A leucine in the middle of a leucine-rich helix is the most distinctive residue of this site on vasotocin-neurophysin VT 1 from Takifugu rubripes. The site also takes in strands and loops of a cysteine-rich region. Every structure and binding outcome here is computed rather than measured.

Target sequence: ALPETGIRQCMSCGPRDRGRCFGPNICCGEALGCLMGSPETARCAGENYLLTPCQAGGRPCGSEGGRCAVSGLCCNSESCAVDSDCLGETESLEPGDSSADSSPTELLLRLLHMSSRGQSEY

The starting minibinder, our first baseline: SEKEKLLIIFFESIKIYKEKGLSQVEALELFRELARENGINKRNAKIMRQYLSIMSLKKLDKLGKNLIEDKEKAAEFFMSIFGGDKMFRAFLRR

Predicted structure:
């Protein structure tokens, strides 16, 4: 008997098969996030050979027909972006912040220099 | 602050990735371990891990190389990738 042709789960991928394919080069899992174009995504190209579509992701997100792949990531079949709409809760990064007014680039440089200057003795 | 610790751990994970020749999956696991060891809030750690996961291997390699060789280039390259990302900008500014 032929397998059912309804909506199935997409192929598993990634370490211990804990991920699911979201596109031909995208493997997503809650512990992984979404890997794009890594060796762990190679199995996902196999979805191109299957006749039936599979269910990838949940609610719609983004402006390019995306769906939430895992918490915090919105993907379509070609790419992923971090998207607060996929967190399943209120936006987490802007409530009641203090007045640290340094530019983001200056903050990053400060942190990088503090971390590695202590290591270099050239 | 937790934001500063998280950014340090994020960049350290990528630096070690490049130095030790880790796979991207190994770098993600290292990041998670470091965040847990430093008491980082799980939600904030997950958000930063998602940024690590979606970077292409070319971008990870370049950022890792710059983190080893030229911190100013590393910061500039990182901001060129994520500086326009609304959620990441909010994270940096709170």
């Amino acid at each position: 008997a032929l397998p059912e042709t309804g909506i199935r789960q997409c192929m598993s991928c990634g370490p211990r098969d804990r991920g699911r394919c979201f596109g031909p080069n995208i493997c997503c899992g809650e512990a992984l996030g979404c890997l794009m174009g890594s060796p762990e995504t190679a199995r996902c190209a196999g979805e191109n050979y299957l006749l039936t579509p599979c269910q990838a992701g949940g609610r719609p997100c983004g402006s390019e027909g995306g769906r939430c792949a895992v918490s915090g990531l919105c993907c379509n079949s070609e790419s992923c972006a971090v998207d607060s709409d996929c967190l399943g809760e209120t936006e987490s990064l802007e409530p009641g912040d203090s007045s640290a007014d340094s530019s983001p680039t200056e903050l990053l440089l400060r942190l990088l220099h503090m971390s590695s200057r202590g290591q270099s003795e050239y | 602050s937790e934001k500063e610790k998280l950014l340090i751990i994020f960049f350290e994970s990528i630096k070690i990735y490049k130095e030790k020749g880790l796979s991207q999956v190994e770098a993600l696991e290292l990041f998670r371990e470091l965040a847990r060891e430093n008491g980082i809030n799980k939600r904030n750690a997950k958000i930063m891990r998602q940024y690590l996961s979606i970077m292409s291997l070319k971008k990870l390699d370049k950022l890792g190389k710059n983190l080893i060789e030229d911190k100013e280039k590393a910061a500039e390259f990182f901001m060129s990738i994520f500086g326009g990302d609304k959620m990441f900008r909010a994270f940096l500014r709170r």

## Position 50

What happens on changing binder glutamine 50 to asparagine?

Computed binding goes up, and this design becomes the baseline. Both residues hydrogen-bond to the backbone of target Ser71 and rest against Leu73. The shorter amide may draw the binder closer, since its Arg49 gains contact with target Leu32 and Gly33.

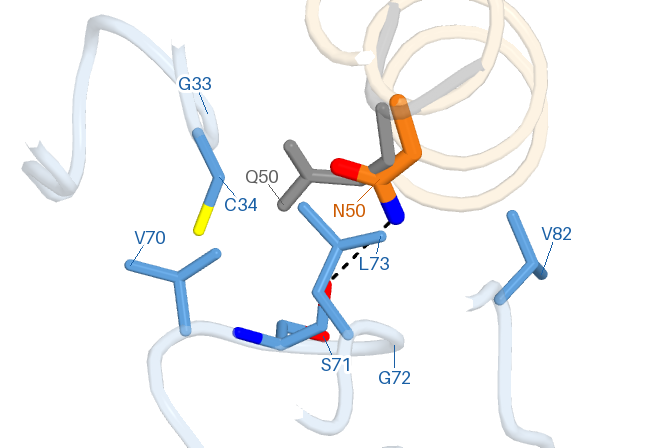
Glutamine 50 (gray) to asparagine (orange), with target residues including Ser71 and Leu73 in blue. These views use one predicted model apiece and draw its polar contacts as dashes; only those that persist from model to model count as bonds in the text.

## Position 19

What does changing binder glutamate 19 to serine do?

The design scores level with the baseline, which stays. Neither side chain keeps hold of the target, which probably explains why the charge is dispensable.

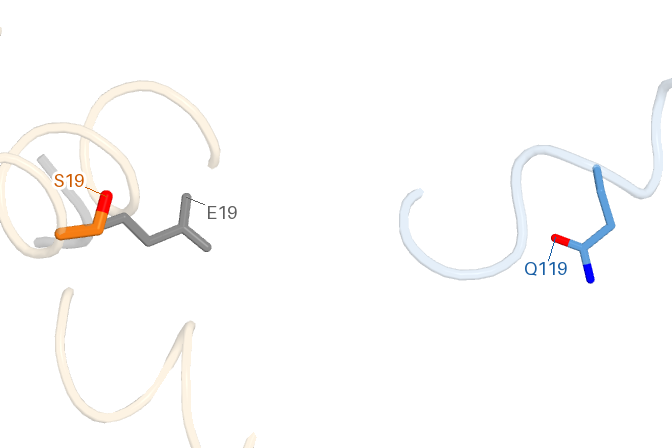
Glutamate 19 to serine, with target Gln119.

## Positions 4, 43 and 57

How does the binder fare with glutamate 4 to arginine, arginine 43 to lysine and leucine 57 to glutamine?

Computed binding hardly moves, so none is kept. The binder shifts: residue 4 leaves target Leu111, residue 43 trades target Glu91 for Leu87 and Leu93, and residue 57 loosens from target Ser38. Gains and losses may cancel.

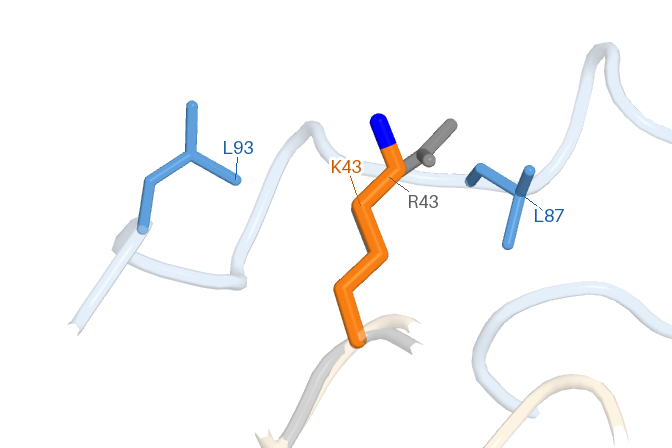
Arginine 43 to lysine, old binder overlaid on the new pose, with target Leu87 and Leu93.

## Positions 7, 43 and 67

What follows from changing binder leucine 7 to tryptophan, arginine 43 to asparagine and leucine 67 to isoleucine?

This design scores below the baseline and is dropped. Residues 7 and 67 still meet target Leu111 and Leu112, respectively, but Asn43 only grazes target Glu91, where arginine rested. Losing a positive charge beside that acid may hurt, though no substitution is isolated.

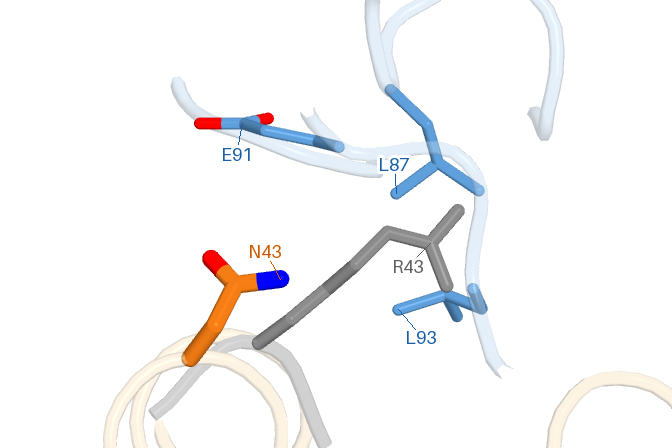
Arginine 43 to asparagine, with target Leu87, Glu91 and Leu93.

## Position 94

At the binder's tail, what comes of arginine 94 to isoleucine?

Computed binding goes down, so arginine stays. The residue leaves target Leu93 for Leu107 and Leu111, reasonable partners for a nonpolar group. However, binder Leu7 loses target Leu111 and binder Gln24 loses its hydrogen bond to target Ser38, possibly outweighing the gain.

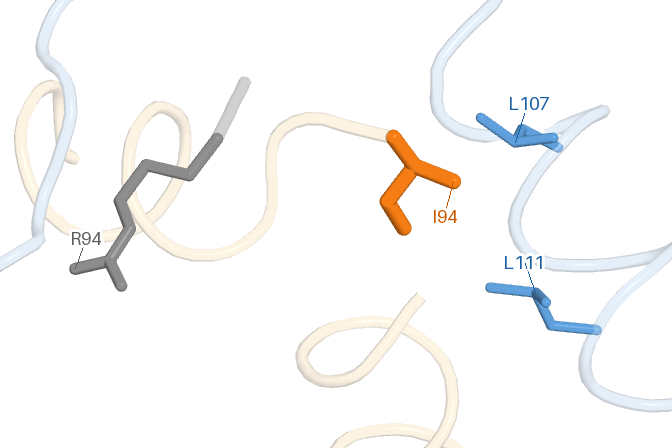
Arginine 94 to isoleucine, old binder overlaid on the new pose, with target Leu107 and Leu111.

## Position 91

How does binder phenylalanine 91 to methionine compare?

It scores about the same and is set aside. Flexible methionine settles against target Leu93, which the ring only brushed, but binder Met87 loses target Val82, perhaps offsetting this.

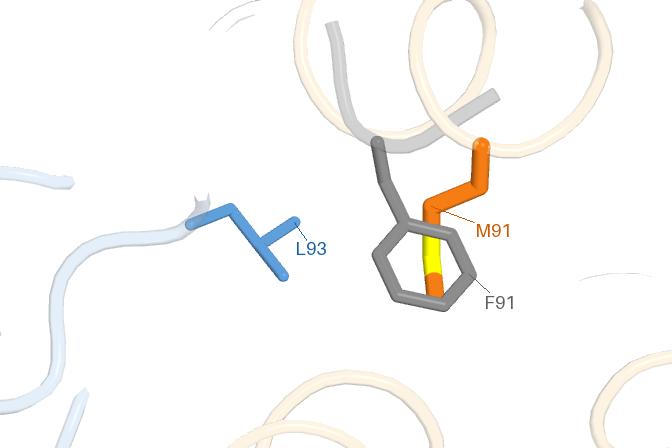
Phenylalanine 91 to methionine, with target Leu93.

## Positions 43, 46 and 94

What if the binder combines arginine 43 to lysine, lysine 46 to isoleucine and arginine 94 to glutamine?

The combination scores above the baseline and replaces it. Residue 43 keeps target Glu91 and adds Leu87 and Ser92. Residue 46 exchanges a salt bridge with target Glu30 for contact with Ser71, while residue 94 leaves target Leu93 and hydrogen-bonds through its backbone to target Ser98. Exposed salt bridges often contribute little, so added packing may be worth more, but the credit belongs to the group.

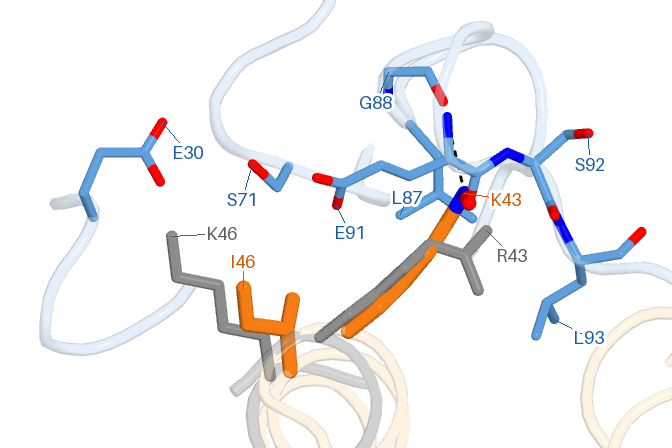
Arginine 43 to lysine and lysine 46 to isoleucine, with target Glu30, Ser71, Leu87, Glu91 and Ser92.

## Positions 46, 50 and 94

Where do isoleucine 46 to lysine, asparagine 50 to glutamine and glutamine 94 to arginine leave the binder?

Computed binding goes down, and the baseline stands. Lys46 leaves target Ser71 to pair with Glu91, Gln50 keeps asparagine's partners, and Arg94 trades the bond to target Ser98 for contact with Gly96. Binder Val25 and Leu28 both lose target Leu32. This fits the earlier preference for Asn50, though any of these reversions could contribute.

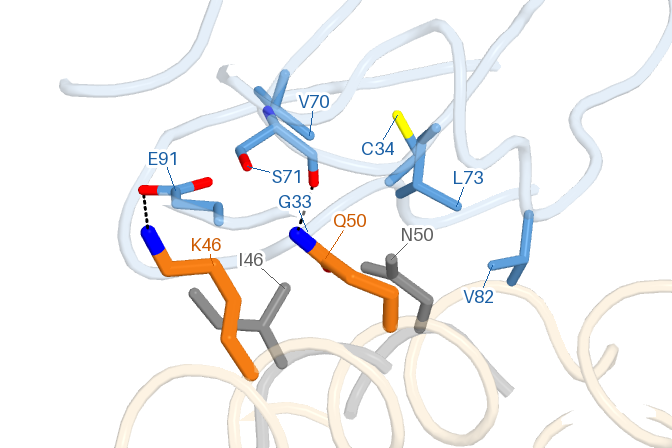
Asparagine 50 to glutamine and isoleucine 46 to lysine, with target Ser71, Leu73 and Glu91.

## Positions 15, 24 and 87

What results from binder lysine 15 to phenylalanine, glutamine 24 to valine and methionine 87 to leucine?

The design scores far below the baseline and is discarded. It cannot be placed reliably on the target, leaving only the old contacts as clues. Lys15 has no stable partner, Gln24 lies against target Leu35 and hydrogen-bonds to Ser38, and Met87 spans target Val82, Ser84 and Leu87. Valine cannot form that bond and branched leucine may fit poorly, but the cause is unresolved.

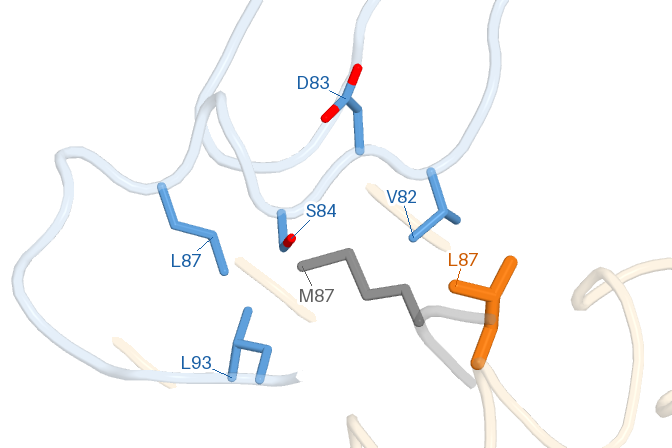
Methionine 87 to leucine, with target Val82, Ser84 and Leu87.

## Positions 8, 25 and 43

How does the binder respond to isoleucine 8 to serine, valine 25 to tryptophan and lysine 43 to arginine?

Computed binding holds steady, as does the baseline. Ser8 loses target Leu111 but hydrogen-bonds to Ser115. Trp25 loses target Leu32 but bonds to Glu40, and Arg43 leaves target Glu91 and Ser92 while bonding to Thr90 and the Leu87 backbone. Hydrogen bonds must compete with water, so these may only repay the lost packing.

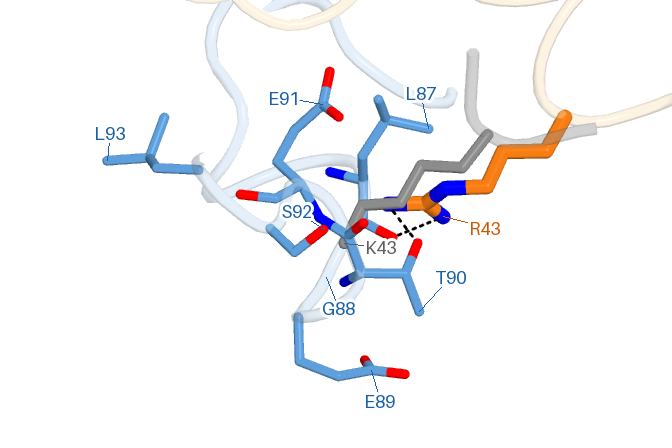
Lysine 43 to arginine, with target Leu87 and Thr90.

## Position 90

What is the effect of binder alanine 90 to lysine?

The design scores on a par with the baseline, and alanine stays. Where alanine has no lasting contact, lysine reaches target Leu93 and hydrogen-bonds to the Glu94 backbone. Pinning a flexible side chain to a loop may cost as much as it returns.

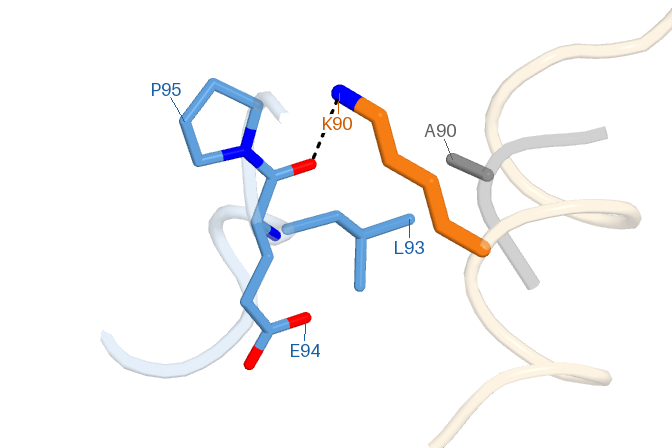
Alanine 90 to lysine, with target Leu93, Glu94 and Pro95.

## Position 47

What about binder isoleucine 47 to valine?

Computed binding is essentially unchanged, and isoleucine is retained. Both side chains lie against target Leu93, suggesting that the extra carbon matters little.

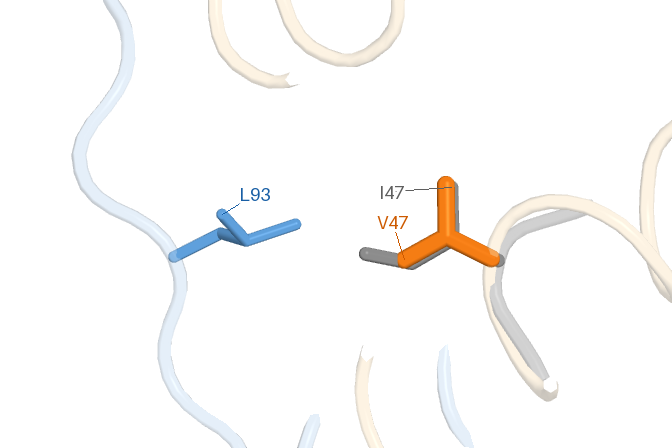
Isoleucine 47 to valine, with target Leu93.

## Position 75

How does binder alanine 75 to phenylalanine turn out?

Computed binding goes up, giving a new baseline. Alanine touches target Leu109, yet the ring has no consistent partner in this model, and binder Leu67 and Glu72 lose their contacts with target Leu112 and Leu109. The contacts do not explain the gain.

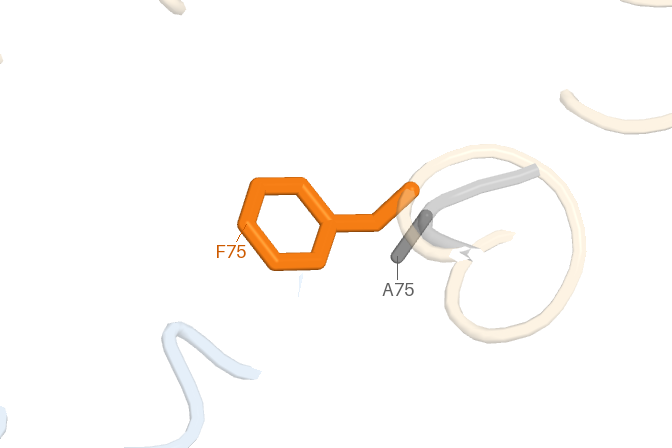
Alanine 75 to phenylalanine, old binder overlaid on the new pose, with no target residue near enough to draw.

## Position 4

What does binder glutamate 4 to arginine do alone?

It scores above the baseline and is carried forward. The binder shifts, and where glutamate has no stable contact, arginine hydrogen-bonds to the backbone of target Leu111 and lies along Leu111 and Met114. Its long stem and donor-rich tip plausibly suit a helix end. The earlier combination containing it shows neither these contacts nor a gain, so context seems to matter.

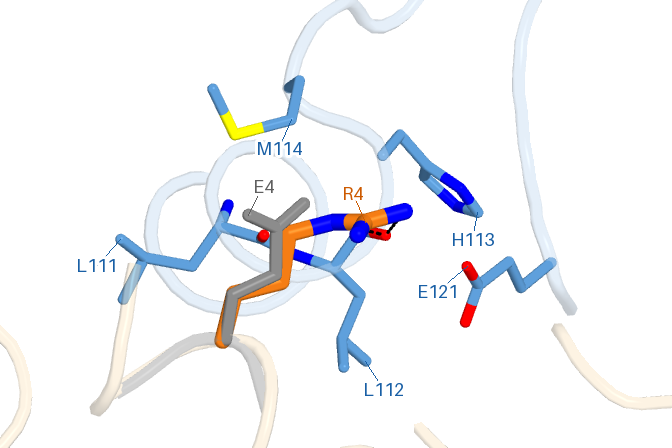
Glutamate 4 to arginine, old binder overlaid on the new pose, with target Leu111 and Met114.

## Positions 76, 85 and 90

What comes of binder glutamate 76 to arginine, aspartate 85 to asparagine and alanine 90 to lysine?

This design scores about even, leaving the baseline in place. Residue 76, previously unengaged, skims target Thr105, Leu109 and Ser115, and residue 85 still only grazes target Val82. Residue 90 keeps target Leu93 and adds a hydrogen bond to the Ser92 backbone. These contacts seem too peripheral to matter.

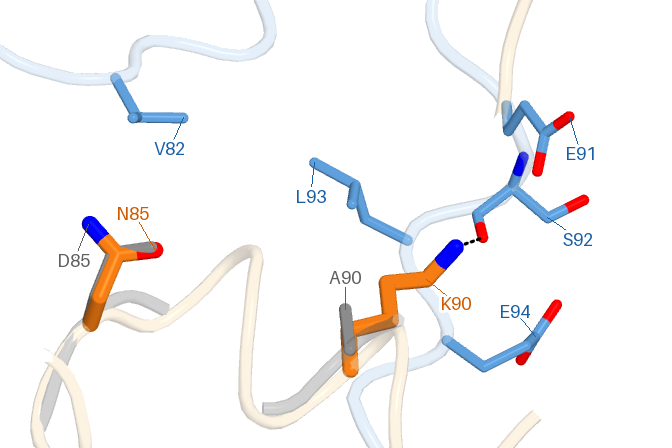
Alanine 90 to lysine and aspartate 85 to asparagine, with target Val82, Ser92 and Leu93.

## Positions 51, 53 and 71

What happens with binder tyrosine 51 to methionine, serine 53 to tryptophan and lysine 71 to valine?

Computed binding goes down sharply, with no trustworthy arrangement of the complex, and the design is dropped. In the baseline, Tyr51 meets target Val82, Lys71 brushes target Glu121 and Tyr122, and Ser53 nestles against target Gly33, bonding to the Leu32 and Cys34 backbone. Tryptophan probably cannot fit there, though the other substitutions may share the blame.

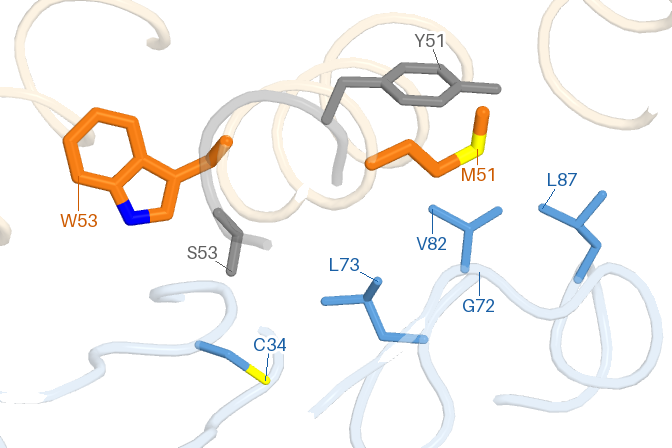
Serine 53 to tryptophan and tyrosine 51 to methionine, old binder overlaid on the new pose, with target Cys34, Leu73 and Val82.

## What the target wants

The best design carries Arg4, Lys43, Ile46, Asn50, Phe75 and Gln94. It scores far above the start, and its predicted interface is moderately confident.

Its sequence: SEKRKLLIIFFESIKIYKEKGLSQVEALELFRELARENGINKKNAIIMRNYLSIMSLKKLDKLGKNLIEDKEKAFEFFMSIFGGDKMFRAFLRQ

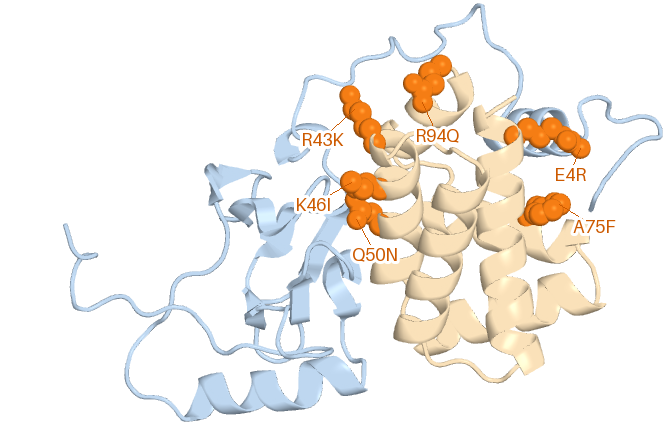
The final complex, target pale blue and binder pale orange, with side chains that differ from the start as orange spheres.

The predictions favor nonpolar cover for the target helix bearing Leu108, Leu109, Leu111 and Leu112. Binder Leu7, Phe11, Met79 and, in the final model, Phe75 supply it, with Arg4 bonding to the helix end.

Where the target's cysteine-rich region exposes backbone, they favor compact polar side chains: asparagine at binder position 50 and probably serine at 53. Around these, binder Gln24 and Arg49 provide hydrogen bonds, while Val25, Ile46, Tyr51 and Met87 provide packing.

The predictions disfavor isoleucine at binder position 94 and, on evidence from combined substitutions only, bulk at 53 or loss of Gln24 and Met87. Extra contacts with the target loop around Leu93 bring little computed benefit by themselves.